# Side-chain substitutions in a nanobody against a SUMO-like protein

A tyrosine on a β-strand marked the binding site, its ring meeting both the framework and the CDR3 loop of the starting nanobody. It belonged to the target, a Rad60/SUMO-like domain containing protein from Cannabaceae. All structures and effects on binding described here came from computational prediction, not from laboratory measurement.

Target: MDSNSNKRKSMEVAPGDDNDQDDDDGIPTLGITVLSQGTATSETYFQIKINCPLFKLLKTFCRHQNVDYKTMQFLYNGKRIHPKQTPKSLNMKDGDQIDAISHIDGGGAF

Starting nanobody: EVQLVESGGGVVQPGRSLRLSCAASGFTFSDSTMHWVRQAPGKGLEWIGNINSSGRTDYNPSLKSLVTISRDDSTNTLYLQMNSLRAEDTAIYYCARQSPHSDPDVIIIASWGKGTLVTVSS

Co-folded model of the target and the binder:
């Protein structure tokens, strides 16, 4: 039985061509949640390439939350994240969490 | 203003297929990159894939053989086709909009639907 079920995607890439598709094809991404611990708990979901410095994610988080990066501390598994570290260097997994903590926390309970 | 409403969830038998829909409003859908994300019981969020404004898709490698994402810009609707479902595919499935302020290395998901529950069970 002949079927034309493949007509929807007739614009596929040419066979045998090896396009060097810059940023998108060679580098996996991970989904990471940043959990803000303050008077109002919040969660922000990011995708980040595994070779991207976490500093870039953390600055993006601060811009999104309208807070100054210098007033925040970021932890992964209880340890401070250093700006040059990457998801790959920390062996992070999809679905992992980063904790965002304000330097000044009047609540006292940790 | 931004609204994302998923539908099509329910109970489905193992081995069957299911198509989820997401109705979008409050933004220019045709200019947006859209994502599907799921959360299984006892697990964190798992990214399924995305589709950009030109229709190019990218998928979680572990789910690539199971899923297909499509969009219909004339109806502002995002679709997720899932095939050969198994019990481990039981999850809440979320439609999500990528922030236009995202950068190629760091993508922030700005808006989420309430999700639709898919239960794969006999």
């Amino acid at each position: 039985m002949d079927s034309n079920s493949n007509k929807r995607k007739s614009m596929e890439v040419a066979p045998g061509d090896d396009n060097d598709q810059d940023d998108d094809d060679g580098i996996p991404t991970l989904g990471i949640t940043v959990l803000s611990q303050g008077t109002a708990t919040s969660e922000t979901y990011f995708q980040i390439k595994i070779n991207c410095p976490l500093f870039k994610l953390l600055k993006t988080f601060c811009r999104h939350q309208n807070v100054d990066y210098k007033t925040m501390q970021f932890l992964y598994n209880g340890k401070r994240i250093h700006p040059k570290q990457t998801p790959k260097s920390l062996n992070m997994k999809d679905g992992d969490q980063i904790d965002a903590i304000s330097h000044i926390d009047g609540g006292g309970a940790f | 203003e931004v609204q994302l409403v998923e539908s099509g969830g329910g109970v489905v038998q193992p081995g069957r297929s299911l198509r989820l829909s997401c109705a979008a409003s409050g933004f220019t859908f045709s200019d947006s990159t859209m994502h599907w994300v799921r959360q299984a019981p006892g697990k964190g969020l798992e990214w399924i894939g995305n589709i950009n404004s030109s229709g190019r898709t990218d998928y979680n490698p572990s789910l690539k053989s199971l899923v297909t994402i499509s969009r219909d810009d004339s109806t502002n609707t995002l679709y997720l086709q899932m095939n050969s479902l198994r019990a481990e595919d039981t999850a809440i499935y979320y439609c999500a909009r990528q922030s236009p302020h995202s950068d190629p290395d760091v993508i922030i998901i700005a808006s989420w639907g309430k999700g639709t529950l898919v239960t794969v069970s006999s």

Residues were numbered sequentially along each chain, without an antibody numbering scheme. Each step made one substitution in the parent sequence, meaning the best design up to that point.

## Step 1: p.Asp103Ile

Modelled in complex with the target, the p.Asp103Ile variant was seemingly a stronger binder. In CDR3, Asp103 had formed a salt bridge with target Lys56, whereas isoleucine only grazed Thr60 and Arg63 on the same helix. The pose shifted, and binder Asp105 stopped packing against Lys56. These contacts did not explain the gain. The variant became the parent sequence.

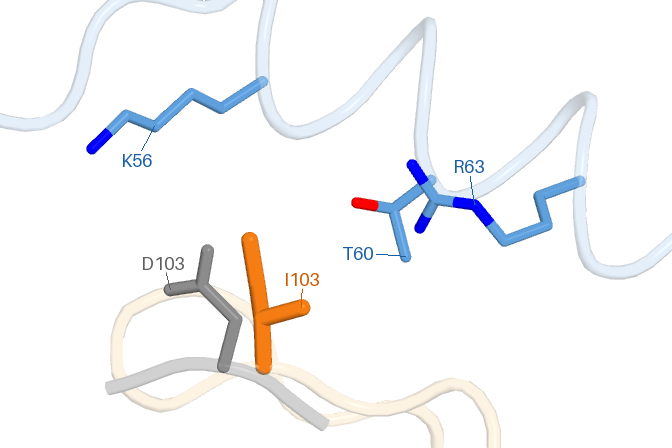
The p.Asp103Ile site, with the old side chain gray, the new one orange, and target Lys56, Thr60 and Arg63 blue. Only one of the repeated predictions is pictured each time, with dashes for its possible hydrogen bonds; the discussion ignores those that don't recur across predictions.

## Step 2: p.Ile108Tyr

The predicted effect of p.Ile108Tyr on binding, judged against the parent sequence, was a large reduction. Ile108 in CDR3 had rested against target Phe46, Thr60 and His64. Tyrosine exchanged Thr60 for Thr44 and hydrogen-bonded to His64, while the binder moved and its Val106 also lost Thr60. The new bond apparently could not repay the disturbed packing.

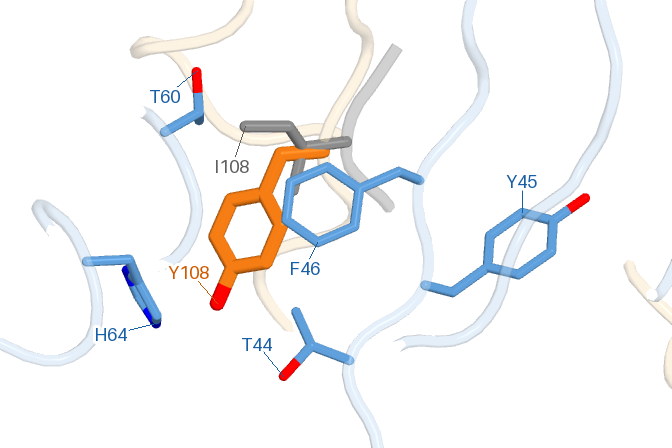
The p.Ile108Tyr site with target Thr44, Phe46, Thr60 and His64, the old binder overlaid on the new pose.

## Step 3: p.Ile103Pro

In the model, the p.Ile103Pro variant seemed to bind less strongly than the parent sequence. Proline settled against target Thr60, which isoleucine had only brushed. However, binder Asp105 lost its backbone hydrogen bond and salt bridge to target Lys49, and binder His101 left target His64. Proline's restricted backbone may have distorted CDR3.

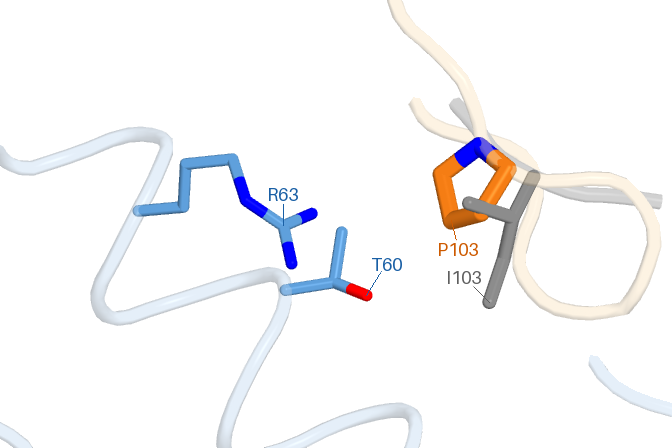
The p.Ile103Pro site with target Thr60 and Arg63.

## Step 4: p.Val106Gln

With p.Val106Gln included, the binder was expected to fall far short of the parent sequence. Val106 in CDR3 had sat between strand and helix, among target Phe46, Ile48, Lys56, Leu57 and Thr60. The variant could not be placed reliably, so its contacts were unknown. This largely hydrophobic pocket probably offered a polar amide little in return for shedding water.

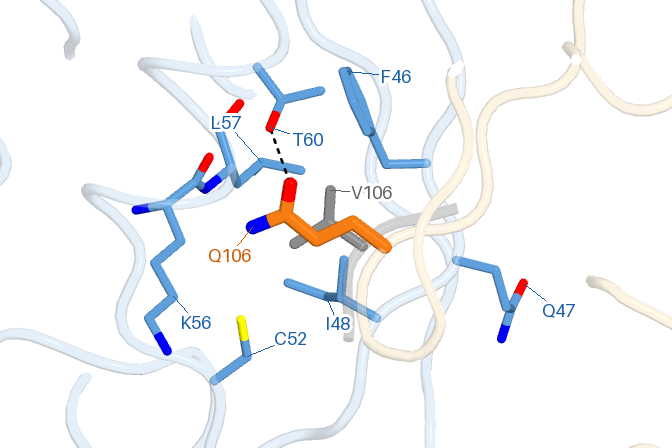
The p.Val106Gln site with target Phe46, Ile48, Lys56, Leu57 and Thr60.

## Step 5: p.Ile107Thr

When binding was computed for p.Ile107Thr, the result was approximate parity with the parent sequence. Both CDR3 residues made a backbone hydrogen bond with target Gln47, an interaction that needs no particular side chain. The pose shifted and binder Asp105 lost its salt bridge to target Lys56, at no evident cost. Isoleucine was retained.

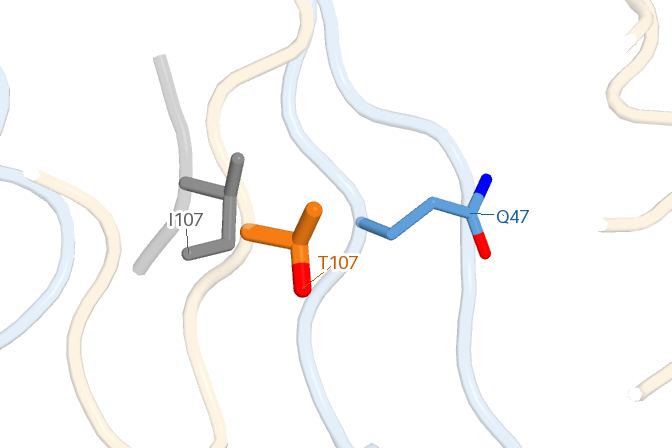
The p.Ile107Thr site with target Gln47.

## Step 6: p.Ser99Gln

For p.Ser99Gln, the prediction was a worse binder. Glutamine preserved the hydrogen bond from this CDR3 position to target His64, but the nanobody shifted. Its Ile109 gained contact with target Gln47, while its His101 no longer lay against His64. The longer side chain may have crowded out that histidine contact.

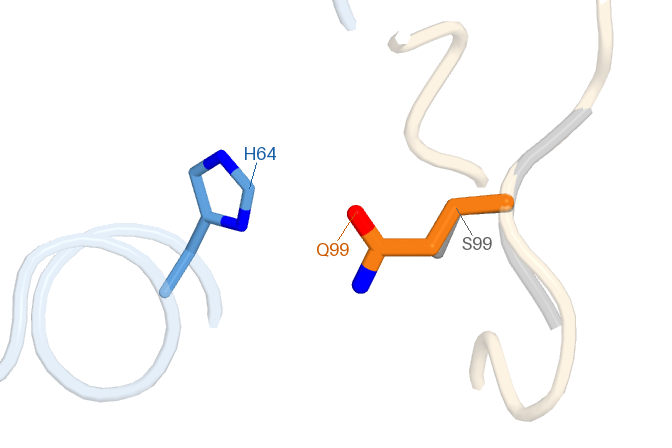
The p.Ser99Gln site with target His64, the old binder overlaid on the new pose.

## Step 7: p.Asp105Val

Modelled with the target, the p.Asp105Val variant appeared to be a much weaker binder. Asp105 in CDR3 had formed salt bridges with target Lys49 and Lys56, bonded to the Lys49 backbone and touched Cys52. Valine kept only the Cys52 contact. A carboxylate between two lysines plausibly supplied attraction and also held the backbone in register.

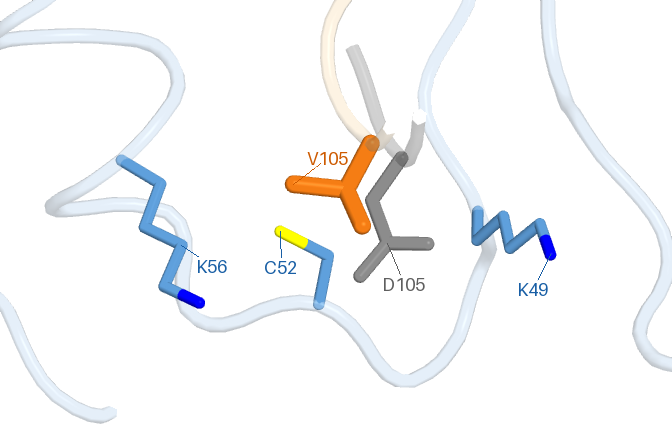
The p.Asp105Val site with target Lys49, Cys52 and Lys56.

## Step 8: p.Ile108Phe

Judged against the parent sequence, the computed effect of p.Ile108Phe was a reduction in binding. Like isoleucine, phenylalanine contacted target Phe46, Thr60 and His64, but the pose changed and binder His101 lost its packing against His64. Hydrophobicity alone seemed insufficient, since a flat ring fills space differently from a branched chain.

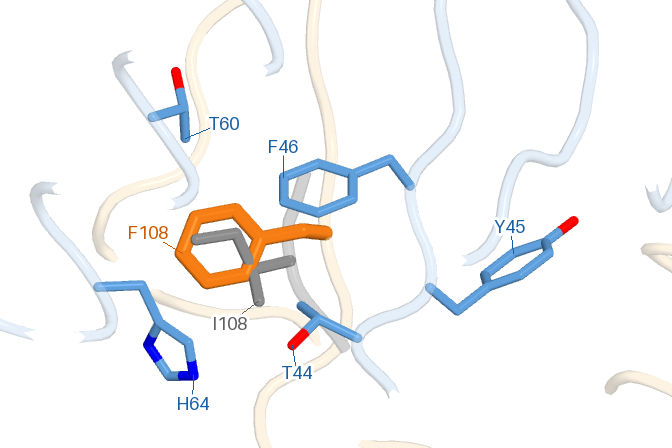
The p.Ile108Phe site with target Phe46, Thr60 and His64.

## Step 9: p.Ile109Trp

It seemed from the prediction that the p.Ile109Trp variant bound less strongly than the parent sequence. At this CDR3 position, tryptophan kept isoleucine's backbone bond and packing with target Tyr45 and also reached Gln47. In the shifted pose, binder Ile103 met target Lys56. The added contacts left the loss unexplained.

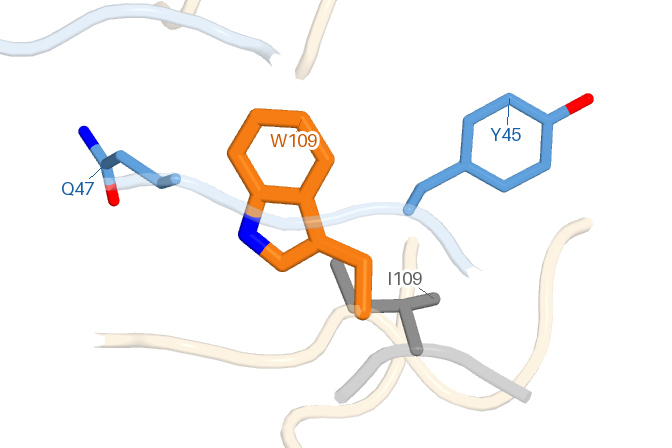
The p.Ile109Trp site with target Tyr45 and Gln47.

## Step 10: p.Ile108Trp

As long as it carried p.Ile108Trp, the binder was predicted to underperform the parent sequence. Tryptophan retained target Phe46 and His64 but lost Thr60 as the pose moved. This reinforced the inference that aromatic rings fitted the space between strand and helix less well than isoleucine.

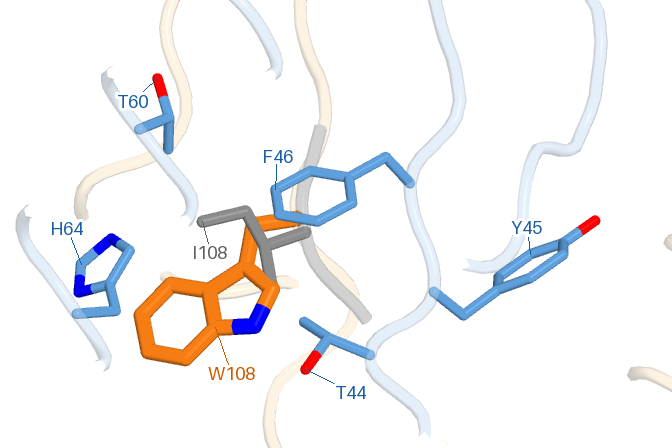
The p.Ile108Trp site with target Phe46, Thr60 and His64.

## Step 11: p.Ser99Lys

Modelled binding for p.Ser99Lys showed a loss relative to the parent sequence. Lysine hydrogen-bonded to target His64, as serine had, and also leaned against it. The binder shifted, and its His101 lost that same partner. As with glutamine, a long side chain seemed to compete with a neighbour.

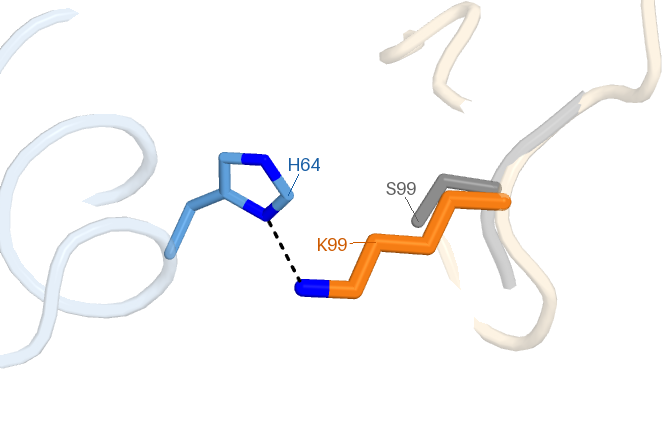
The p.Ser99Lys site with target His64, the old binder overlaid on the new pose.

## Step 12: p.Ile109Asp

For p.Ile109Asp, the prediction was a far worse binder. Isoleucine had lain against target Tyr45 and paired with its backbone, but no dependable arrangement emerged for aspartate. A charge was probably costly beside this ring, where the binder had otherwise presented nonpolar side chains.

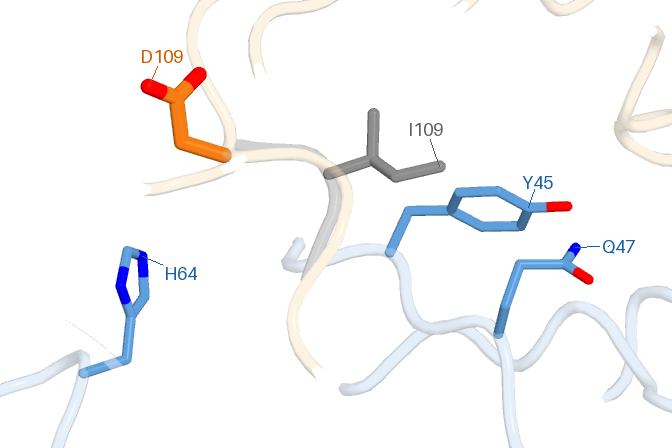
The p.Ile109Asp variant overlaid on the earlier pose, with target Tyr45, Gln47 and His64.

## Step 13: p.Val106Ile

In the modelled complex, the p.Val106Ile variant was seemingly a weaker binder. Isoleucine kept most of valine's partners but touched target Cys52 in place of Ile48. Binder Asp105 lost both its Cys52 contact and its backbone bond to target Lys49. Even one extra methylene apparently overfilled the pocket.

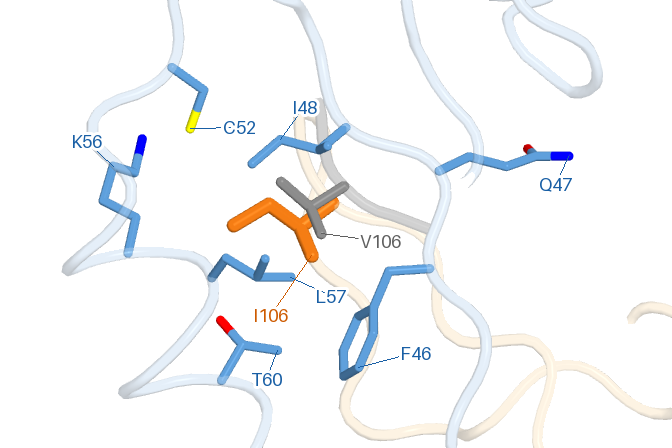
The p.Val106Ile site with target Phe46, Ile48, Cys52 and Leu57, the old binder overlaid on the new pose.

## Step 14: p.Asp58Arg

The predicted effect of p.Asp58Arg on binding was an improvement over the parent sequence. Asp58 in CDR2 had lacked a stable partner, whereas arginine lay against target Asp22. The pose shifted, bringing binder Ile103 against target Lys56. Replacing negative charge with positive probably suited this aspartate-rich stretch of the target. Arg58 joined Ile103 in the parent sequence.

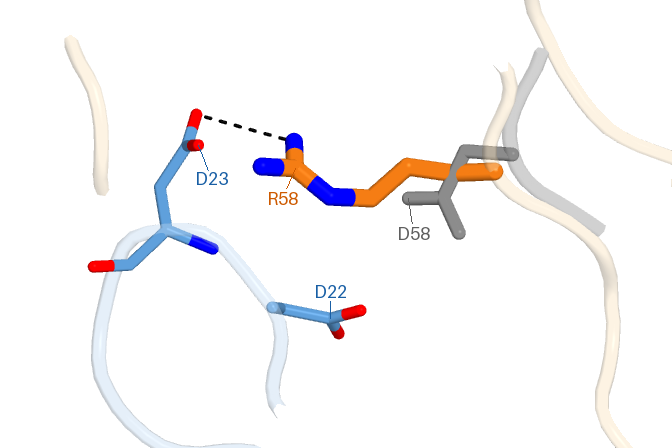
The p.Asp58Arg site with target Asp22 and Asp23.

## Step 15: p.Ile107Trp

In the model, the p.Ile107Trp variant seemed to bind more strongly than the parent sequence. Tryptophan preserved the backbone bond to target Gln47 and added packing against Thr29 and Gln47. Its broad ring presumably covered strand surface that isoleucine and threonine had left unused. Although binder Arg58 came near the like-charged target Lys49, Trp107 was carried forward.

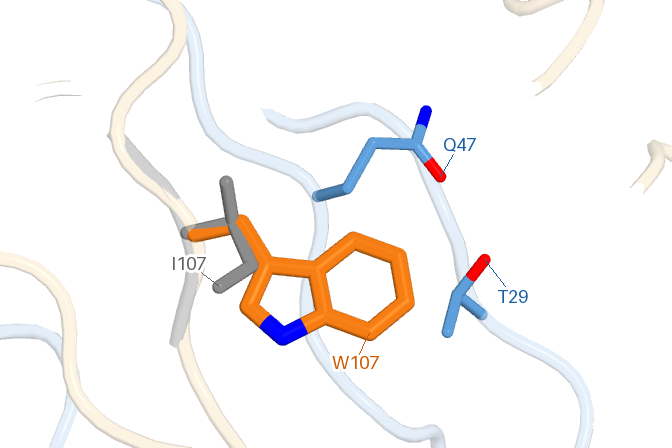
The p.Ile107Trp site with target Thr29 and Gln47.

## Step 16: p.Arg56Asn

With p.Arg56Asn included, the binder was expected to track the parent sequence closely. Arg56 in CDR2 had formed salt bridges with target Asp20 and Asp23, while asparagine found no consistent partner. Perhaps water competed well for these charges, leaving the bridges worth little. Arginine was retained.

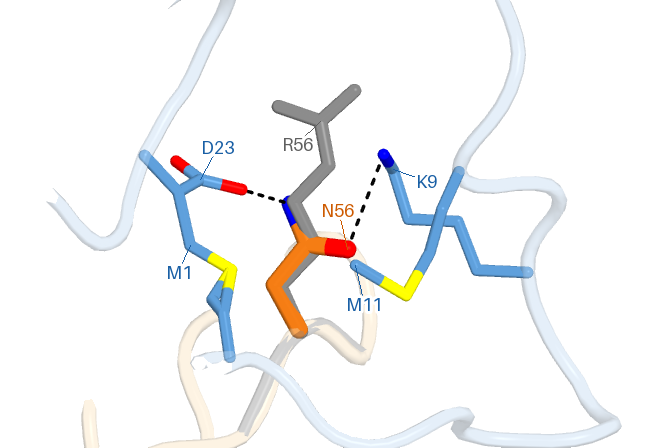
The p.Arg56Asn site with target Met1, Lys9, Met11 and Asp23, the old binder overlaid on the new pose.

## Step 17: p.Ile108Gln

When binding was computed for p.Ile108Gln, the result was a large loss relative to the parent sequence. Like tyrosine, glutamine exchanged target Thr60 for Thr44, kept Phe46 and hydrogen-bonded to His64. Binder Val106 again lost target Thr60, and binder Asp105 lost its bridge to target Lys56. Both substitutions seemed to gain a polar bond at the expense of more valuable packing.

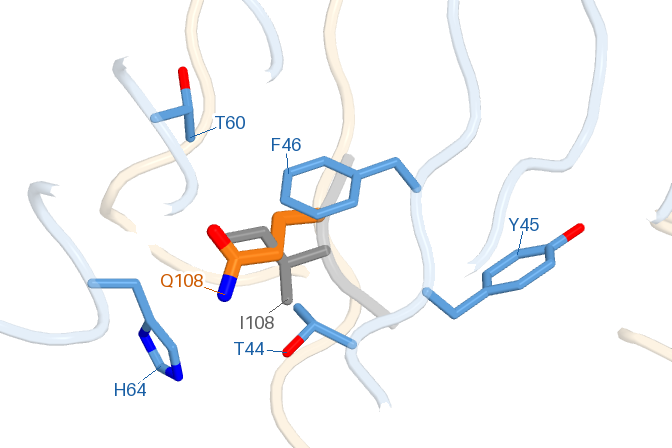
The p.Ile108Gln site with target Thr44, Phe46, Thr60 and His64.

## Step 18: p.Ser99Gly

For p.Ser99Gly, the prediction was essentially no change in binding. Serine only skimmed target His64 in this parent sequence, and glycine scarcely reached target Gly16 and Asp17. As the pose moved, binder His101 traded a backbone hydrogen bond to target Arg63 for packing against it. The serine side chain apparently contributed little, but it was retained.

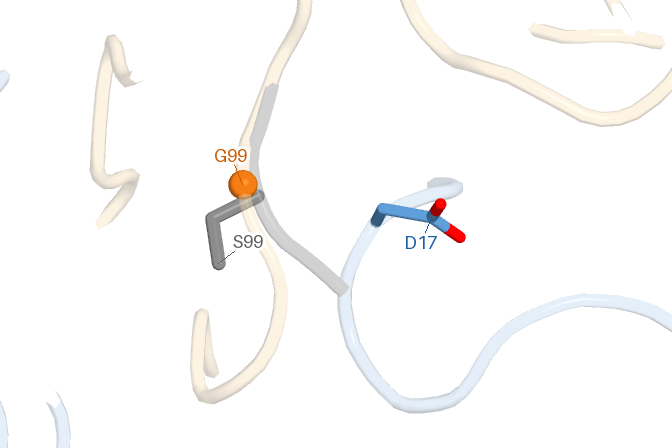
The p.Ser99Gly site with target Asp17, the old binder overlaid on the new pose.

## The design with p.Asp58Arg, p.Asp103Ile and p.Ile107Trp

The highest-ranked design combined these three substitutions. It was predicted to bind far better than the starting nanobody, and its interface was modelled with confidence.

Final sequence: EVQLVESGGGVVQPGRSLRLSCAASGFTFSDSTMHWVRQAPGKGLEWIGNINSSGRTRYNPSLKSLVTISRDDSTNTLYLQMNSLRAEDTAIYYCARQSPHSIPDVWIIASWGKGTLVTVSS

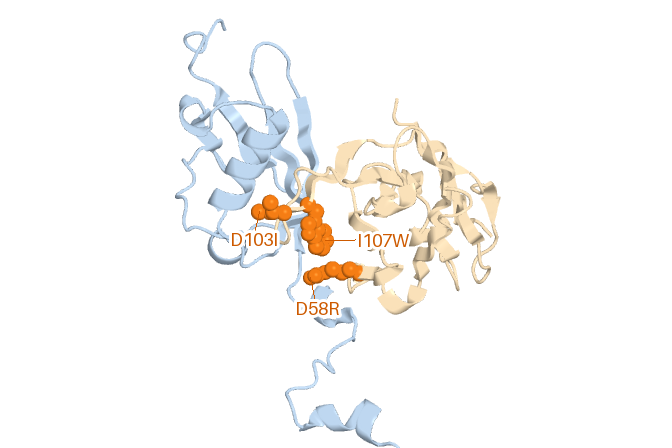
The whole final complex, with the target pale blue, the binder pale orange, and its substituted Arg58, Ile103 and Trp107 as orange spheres.

## What the target wanted from a binder

The predictions favored a CDR3 that paired with the target strand, using backbone bonds from binder positions 105, 107 and 109 to target Lys49, Gln47 and Tyr45. Framework Leu45 and Trp112 also covered target Tyr45, and framework Trp47 met target Gln47.

Along CDR3, the preferred side chains were aspartate at 105 between the target lysines, valine in the pocket at 106, tryptophan at 107, and isoleucine at 108 and 109. Isoleucine also ranked above aspartate and proline at 103. In CDR2, arginine was favored at 58, where it finally formed salt bridges with target Asp24 and Asp25 and bonded to the Ile27 backbone. Binder Arg56 appeared dispensable.

The predictions argued most strongly against removing the charge at 105 or introducing polar groups at 106, 108 or 109. They also disfavored extra bulk at those three hydrophobic positions and long side chains at 99, even when the larger residue made additional contacts.